The target was the Helicobacter phage protein GemA/Gp16 family protein.

Target sequence: MKTIKANRKSLLCIIHTHPQYKTIKENNAWESWLLVRYGVESCKALCDDELREVIGIFNGHISDRDFVKREHRGEMISGSQERKIAALLALLGWGDGAYCKFVKRQIGDLKLPHTLSKSEATCVITGLQKIVGER

Starting minibinder: MSLLELVRRRLRRIMRKLAKAYLKSPEARREALEEAEKEIKELVKEAAKVLEEMGASKKEIRKEKRRLKRMGVSLVWWFYMRRLQ

Every structure and binding outcome here came from prediction, and nothing was measured.

## Design 1: E64Q

In this model, E64Q appeared to leave the binder far worse at binding the target. On the binder's third helix, E64 had packed against the target's K111 and T115 and hydrogen-bonded to T115 and the L112 backbone. With glutamine, no reliable complex was predicted. The two side chains are nearly the same size, so the negative charge, or glutamate's strength as a hydrogen-bond acceptor, probably mattered. The starting design remained the baseline.

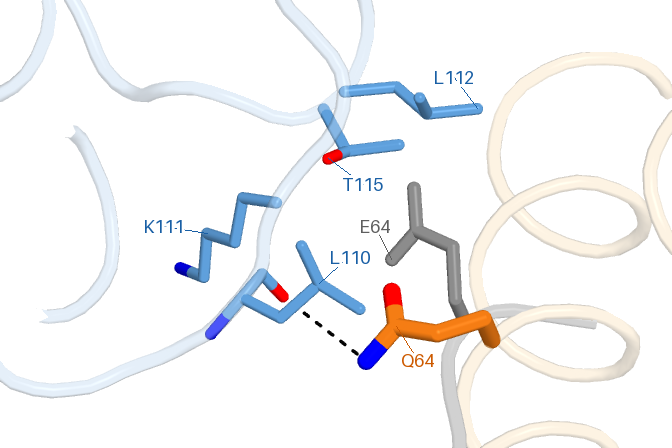
E64Q beside the target's L110, K111, L112 and T115, with the old side chain gray, the new one orange and target residues blue. These views use one predicted model apiece and draw its polar contacts as dashes; the text goes by what most predictions agree on, which may be fewer bonds.

## Design 2: M54L

Relative to the baseline, M54L seemed to favor predicted complex formation. Methionine, on the second helix, had touched the target's D96 and C100, while leucine kept only D96. The binder's W77 also lost contact with the target's S32. These contacts did not explain the gain, though a less flexible side chain may have helped. This became the baseline.

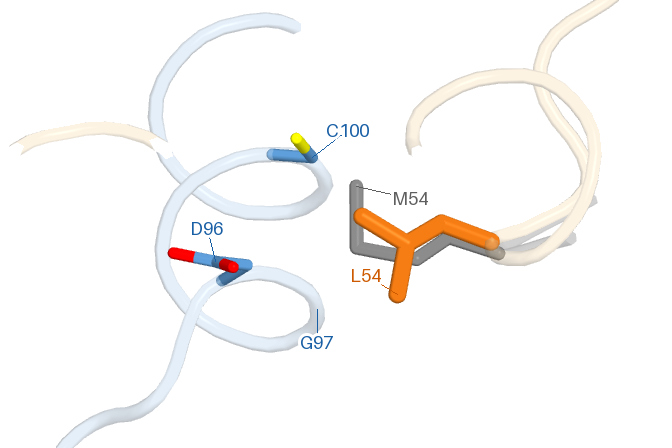
M54L with the target's D96, G97 and C100.

## Design 3: L3F, L4F, E60Q, R70Y

According to the prediction, L3F, L4F, E60Q and R70Y made the binder much worse at holding the target. Both phenylalanines, on the first helix, added packing, and Y70 hydrogen-bonded to the target's H72. However, position 60 lost its salt bridge to the target's K104, and position 70 lost its bridge to E71 and its hydrogen bond to the L35 backbone. The lost charge pairs may have outweighed the extra packing. None of the replacements was kept.

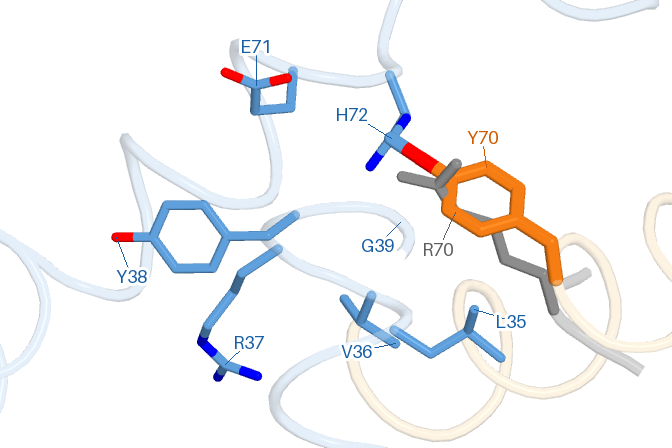
R70Y with the target's L35 to G39, E71 and H72.

## Design 4: L33W

The replacement L33W left the predicted hold neither tighter nor looser. L33, on the second helix, had no consistent target contact, and even tryptophan only grazed the target's S32. The position probably lay too far out for bulk to help, and leucine stayed.

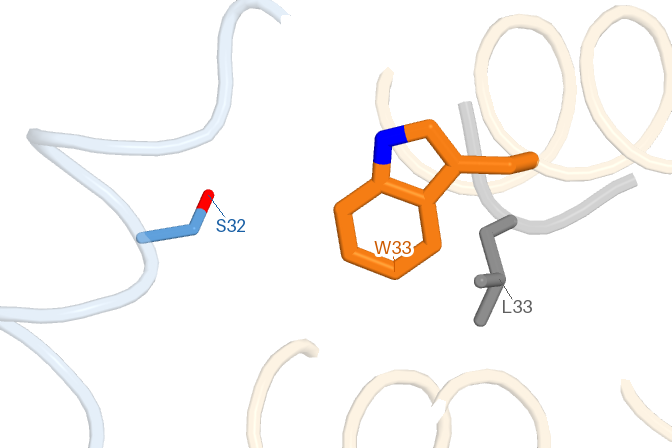
L33W near the target's S32.

## Design 5: S2D, R70E

If I had to sum up the prediction for S2D with R70E in a word, it would be "worse." Near the binder's N-terminus, D2 gained a backbone hydrogen bond to the target's D96. E70 still touched the target's L35 but lost the backbone hydrogen bond there, the G39 contact and the E71 salt bridge. Both replacements put negative charge near acidic target residues, so either could have hurt. Both were dropped.

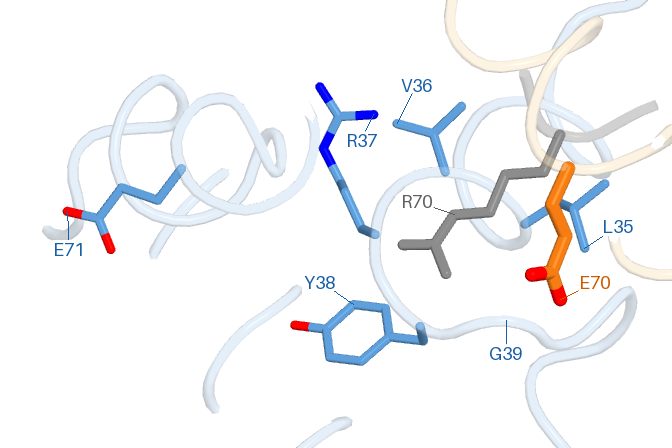
R70E with the target's L35 to G39 and E71.

## Design 6: S2G, E34Q

With S2G and E34Q, predicted affinity roughly matched the baseline. Serine and glycine alike only brushed the target's D96, and position 34 gave up a faint contact with the target's N27. Neither side chain seemed to have contributed much, and the baseline stood.

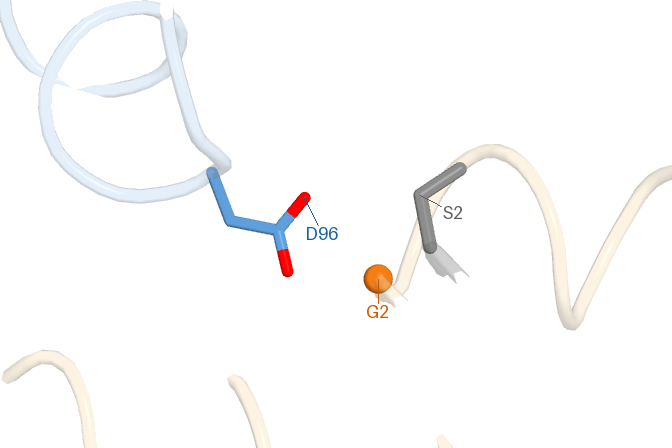
S2G near the target's D96.

## Design 7: L4K, E34K, L54M, K63R

In the model, L4K, E34K, L54M and K63R appeared to leave a much poorer binder, with no dependable pose. L4K put a charge where leucine had packed on the target's P113, and L54M undid the earlier gain. E34K reversed a peripheral charge, while K63R preserved the charge that had paired with the target's D109. I suspected the first two most, but the effects could not be separated. All were discarded.

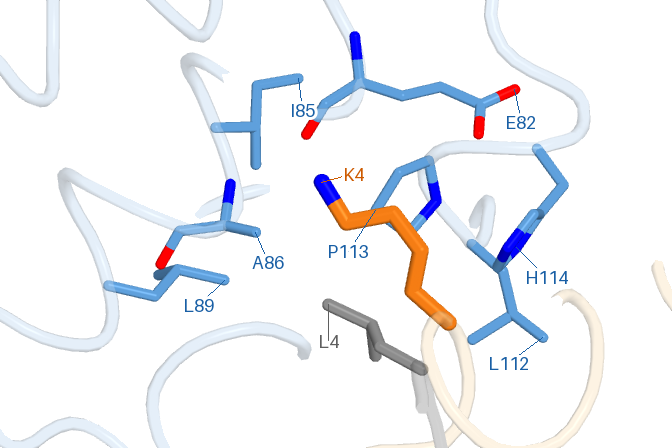
L4K laid onto the earlier pose, among the target's E82, I85, A86, L89 and L112 to H114.

## Design 8: V7R, R70N, W77E, L84D

Against the baseline, V7R, R70N, W77E and L84D seemed to strongly disfavor predicted complex formation. No convincing pose emerged. V7 and W77 had packed on the target's H114 and V36, respectively, and charged side chains probably suited those contacts poorly. Asparagine could not replace R70's salt bridge, while L84 had no regular contact to lose. Nothing was carried forward.

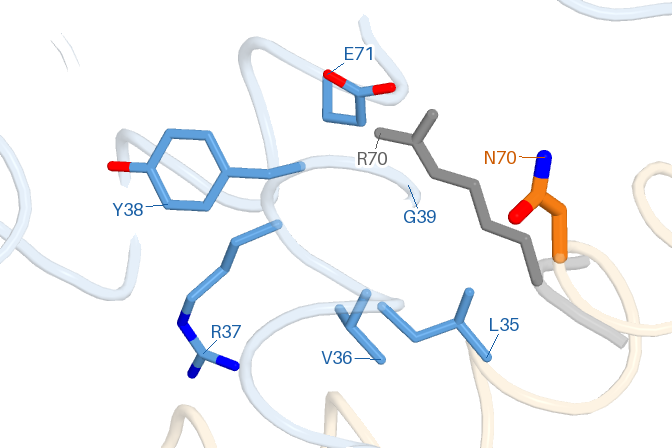
R70N laid onto the earlier pose, by the target's L35 to G39 and E71.

## Design 9: K63R

By prediction, K63R alone made the binder no better or worse at holding the target. Arginine formed the same third-helix salt bridge to the target's D109 as lysine, making it an unlikely cause of the loss in design 7. The baseline kept lysine.

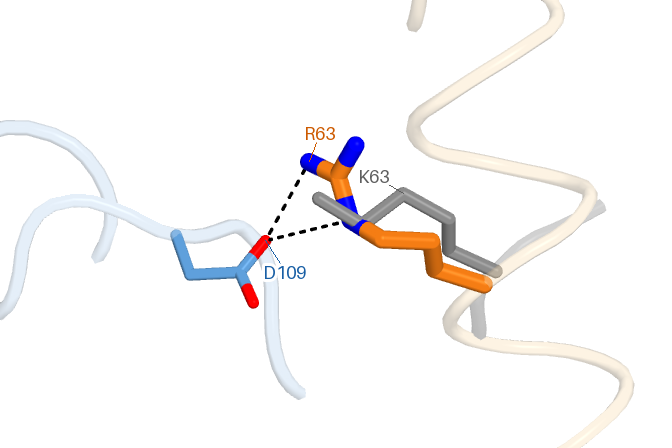
K63R with the target's D109.

## Design 10: L3G, L51A, E60S, K69E

Combining L3G, L51A, E60S and K69E made the modelled hold far looser, and the binder had no trustworthy placement. Glycine removed the side chain that had packed on the target's L112, and alanine shortened one lightly touching C100 and L110. E60S removed the partner of the target's K104, and K69E swapped attraction to the target's E41 for likely repulsion. Any of these could have contributed, and none was kept.

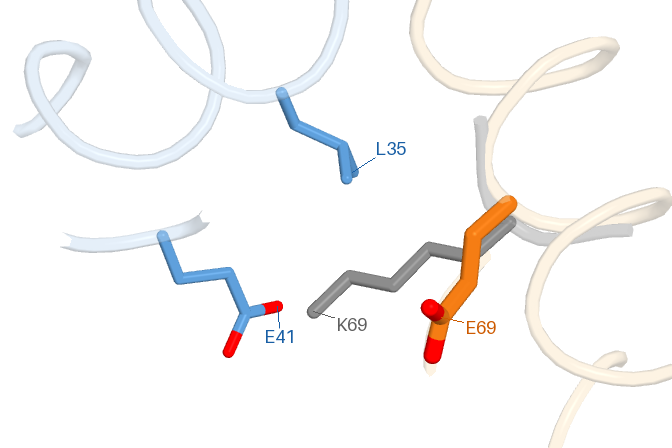
K69E laid onto the earlier pose, beside the target's L35 and E41.

## Design 11: L54I

In a word, the predicted effect of L54I was neutral. Isoleucine kept the contact with the target's D96 and added G97 and C100, yet the extra contacts brought no clear benefit. Both branched side chains apparently suited this spot better than methionine. Leucine stayed.

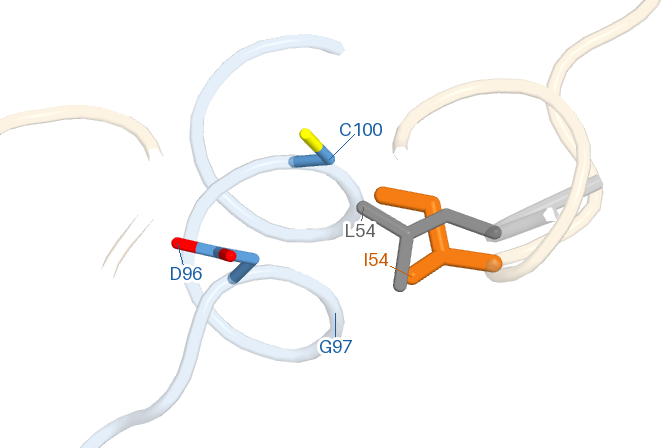
L54I with the target's D96, G97 and C100.

## Design 12: R8E, E37R, L54M, E64D

For the variant carrying R8E, E37R, L54M and E64D, predicted affinity fell sharply, with no credible complex. R8 had only skimmed the target's R83 and H114, while E37 had hydrogen-bonded to its S32. Aspartate kept the charge at position 64 but may have been too short to reach the target's L112 backbone and T115. Two charge reversals and the return of methionine confounded that reading. The baseline was unchanged.

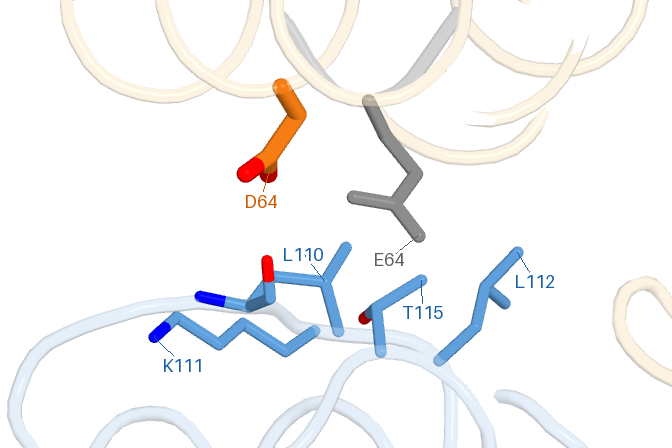
E64D with the target's L110, K111, L112 and T115.

## Design 13: E60Q, E64N

In this model, E60Q with E64N appeared to leave the binder far worse at binding, again without a reliable pose. The pair neutralized neighboring third-helix glutamates that had faced the target's K104 and K111. Since E64Q alone had been so damaging, E64N may have been enough, leaving the cost of E60Q unknown. Both glutamates stayed.

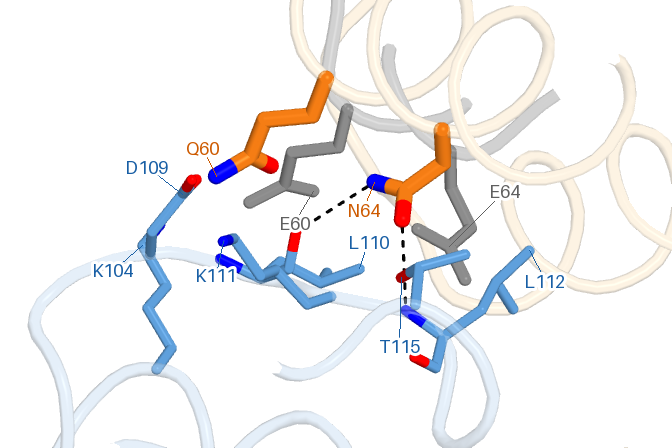
E64N and E60Q with the target's K104, D109 to L112 and T115.

## Design 14: E37P

Relative to the baseline, E37P seemed to leave predicted complex formation unaffected. The hydrogen bond to the target's S32 gave way to a slight touch, suggesting it was dispensable. Proline usually strains a helix, so I would read its tolerance here cautiously. It was not adopted.

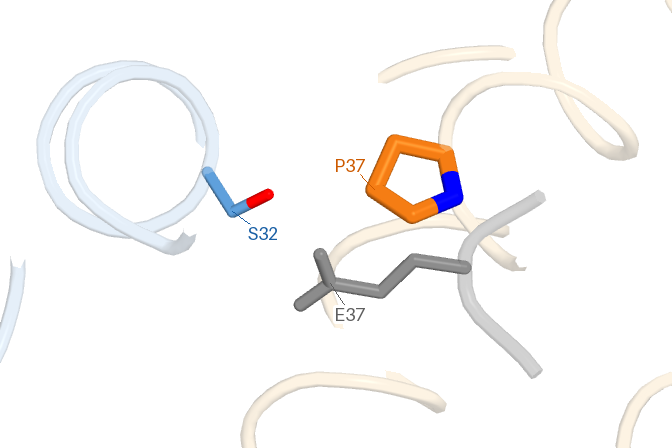
E37P near the target's S32.

## Design 15: L4Y, R8N, P26L, W77L

According to the prediction, L4Y, R8N, P26L and W77L made the binder better at holding the target. Where L4 had packed on the target's P113, tyrosine also reached E82, A86 and H114. N8 turned arginine's glancing contact with that histidine into packing and a hydrogen bond. Position 26 stayed clear of the target, and L77 touched its V36 more lightly than tryptophan had.

A better fit around the target's H114 was a plausible explanation, although no replacement was isolated. All four entered the baseline.

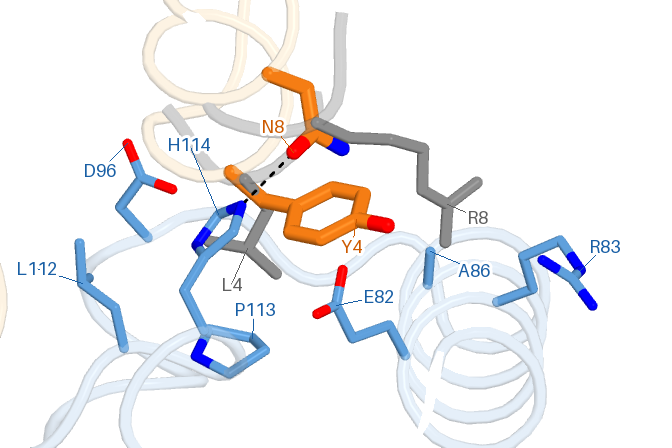
L4Y and R8N with the target's E82, R83, A86, D96 and L112 to H114.

## Design 16: R66S, L68Y

The effect of R66S and L68Y on the predicted hold was a severe loosening. R66 had made only marginal contact with the target's G39, whereas L68 had packed against its L112 and T115, as the binder's E64 did nearby. No dependable pose remained. Tyrosine may have crowded that patch, though losing arginine could also have mattered. Neither was kept.

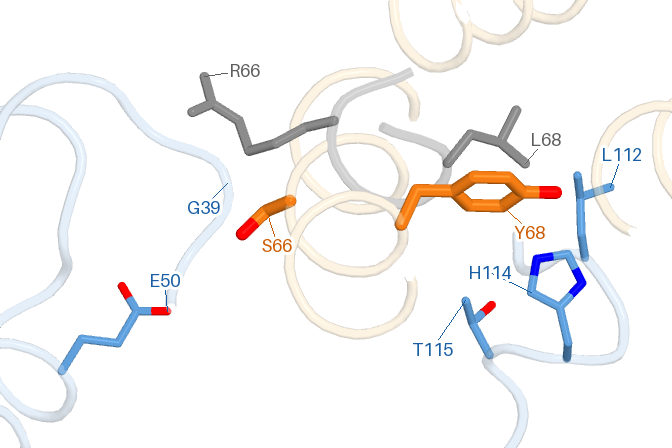
L68Y and R66S with the target's G39, E50, L112, H114 and T115.

## Design 17: L3M, E64G, K69I, R70K

My summary of the prediction for L3M, E64G, K69I and R70K would be "much worse." The model found no convincing complex. Glycine removed the side chain that had bonded to the target's L112 and T115, and isoleucine could not form K69's salt bridge to the target's E41. L3M and R70K were chemically milder, but their own effects stayed hidden. The baseline stood.

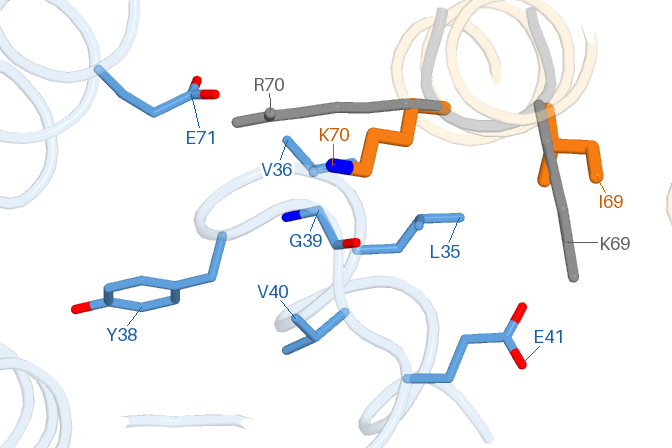
R70K and K69I laid onto the earlier pose, with the target's L35, V36, Y38 to E41 and E71.

## Design 18: L77I

With L77I, expected affinity was about level with the baseline. Leucine had lightly touched the target's S32 and V36, and isoleucine made no lasting contact. This part of the third helix apparently contributed little by then, and leucine was retained.

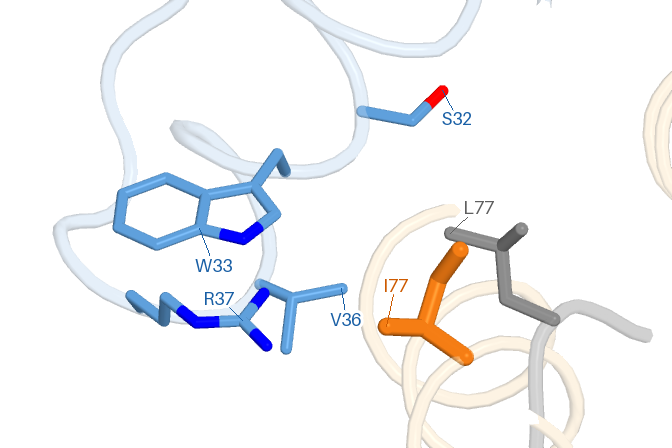
L77I near the target's S32, W33, V36 and R37.

## Design 19: S2G, K63L

In this model, S2G with K63L appeared to leave the binder better at binding the target. G2 still only brushed the target's D96, and L63 made no consistent contact. The target's D109 lost its salt bridges to both K63 and R67 of the binder, while the binder's W78 gained packing on the target's R73.

These contacts did not readily explain the gain. The neutral result of design 6 hinted that K63L mattered more than S2G, but neither was tested alone. Both were kept.

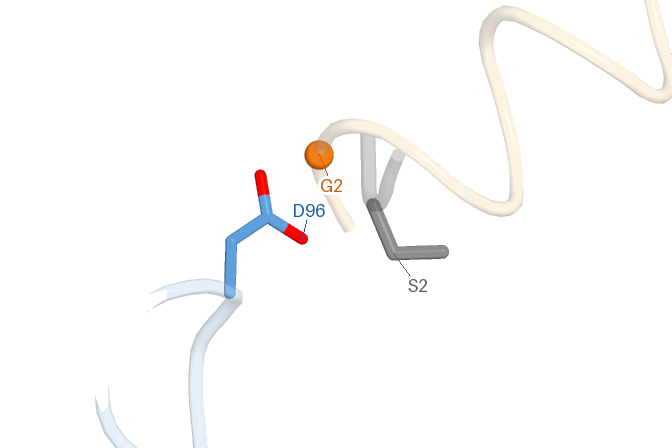
S2G beside the target's D96.

## What the predictions favored

Design 19 was the best overall, with a confidently modelled interface and far better predicted binding than the start. It carried S2G, L4Y, R8N, P26L, M54L, K63L and W77L.

Final sequence: MGLYELVNRRLRRIMRKLAKAYLKSLEARREALEEAEKEIKELVKEAAKVLEELGASKKEIRLEKRRLKRMGVSLVLWFYMRRLQ

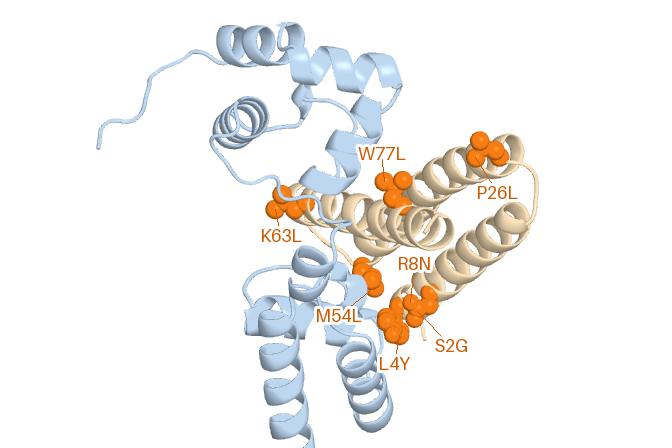
The final complex, with the target pale blue, the binder pale orange and side chains that differ from the start as orange spheres.

The predictions most clearly favored glutamate at binder position 64, hydrogen-bonded to the target's T115 and L112 backbone. Every design that replaced it fared far worse, including glutamine alone. Beside it, the favored arrangement had the binder's L3 and L68 packing on the target's L112, and the binder's E60 pairing with the target's K104.

Around the target's H114, the best design used tyrosine at binder position 4, valine at 7 and asparagine at 8, with Y4 also hydrogen-bonding to the target's E82. Position 54 preferred leucine or isoleucine against the target's D96. Along the target's L35 to E41 stretch, the predictions favored keeping the binder's basic R66, K69 and R70. In the final model, R66 paired with the target's E50 and K69 with its E41, while R70 packed on V36 and R37. Apart from positions 54 and 64, these preferences rested on combined replacements and modelled contacts, so they were less certain.

Binder positions 2, 33, 34, 37, 63 and 77 tolerated at least some change, and salt bridges to the target's D109 appeared optional. The predictions argued against neutralizing or shortening E64, putting acids opposite the target's E41 or E71, and placing charges at the binder's hydrophobic contacts. Extra contacts alone did not guarantee better predicted binding.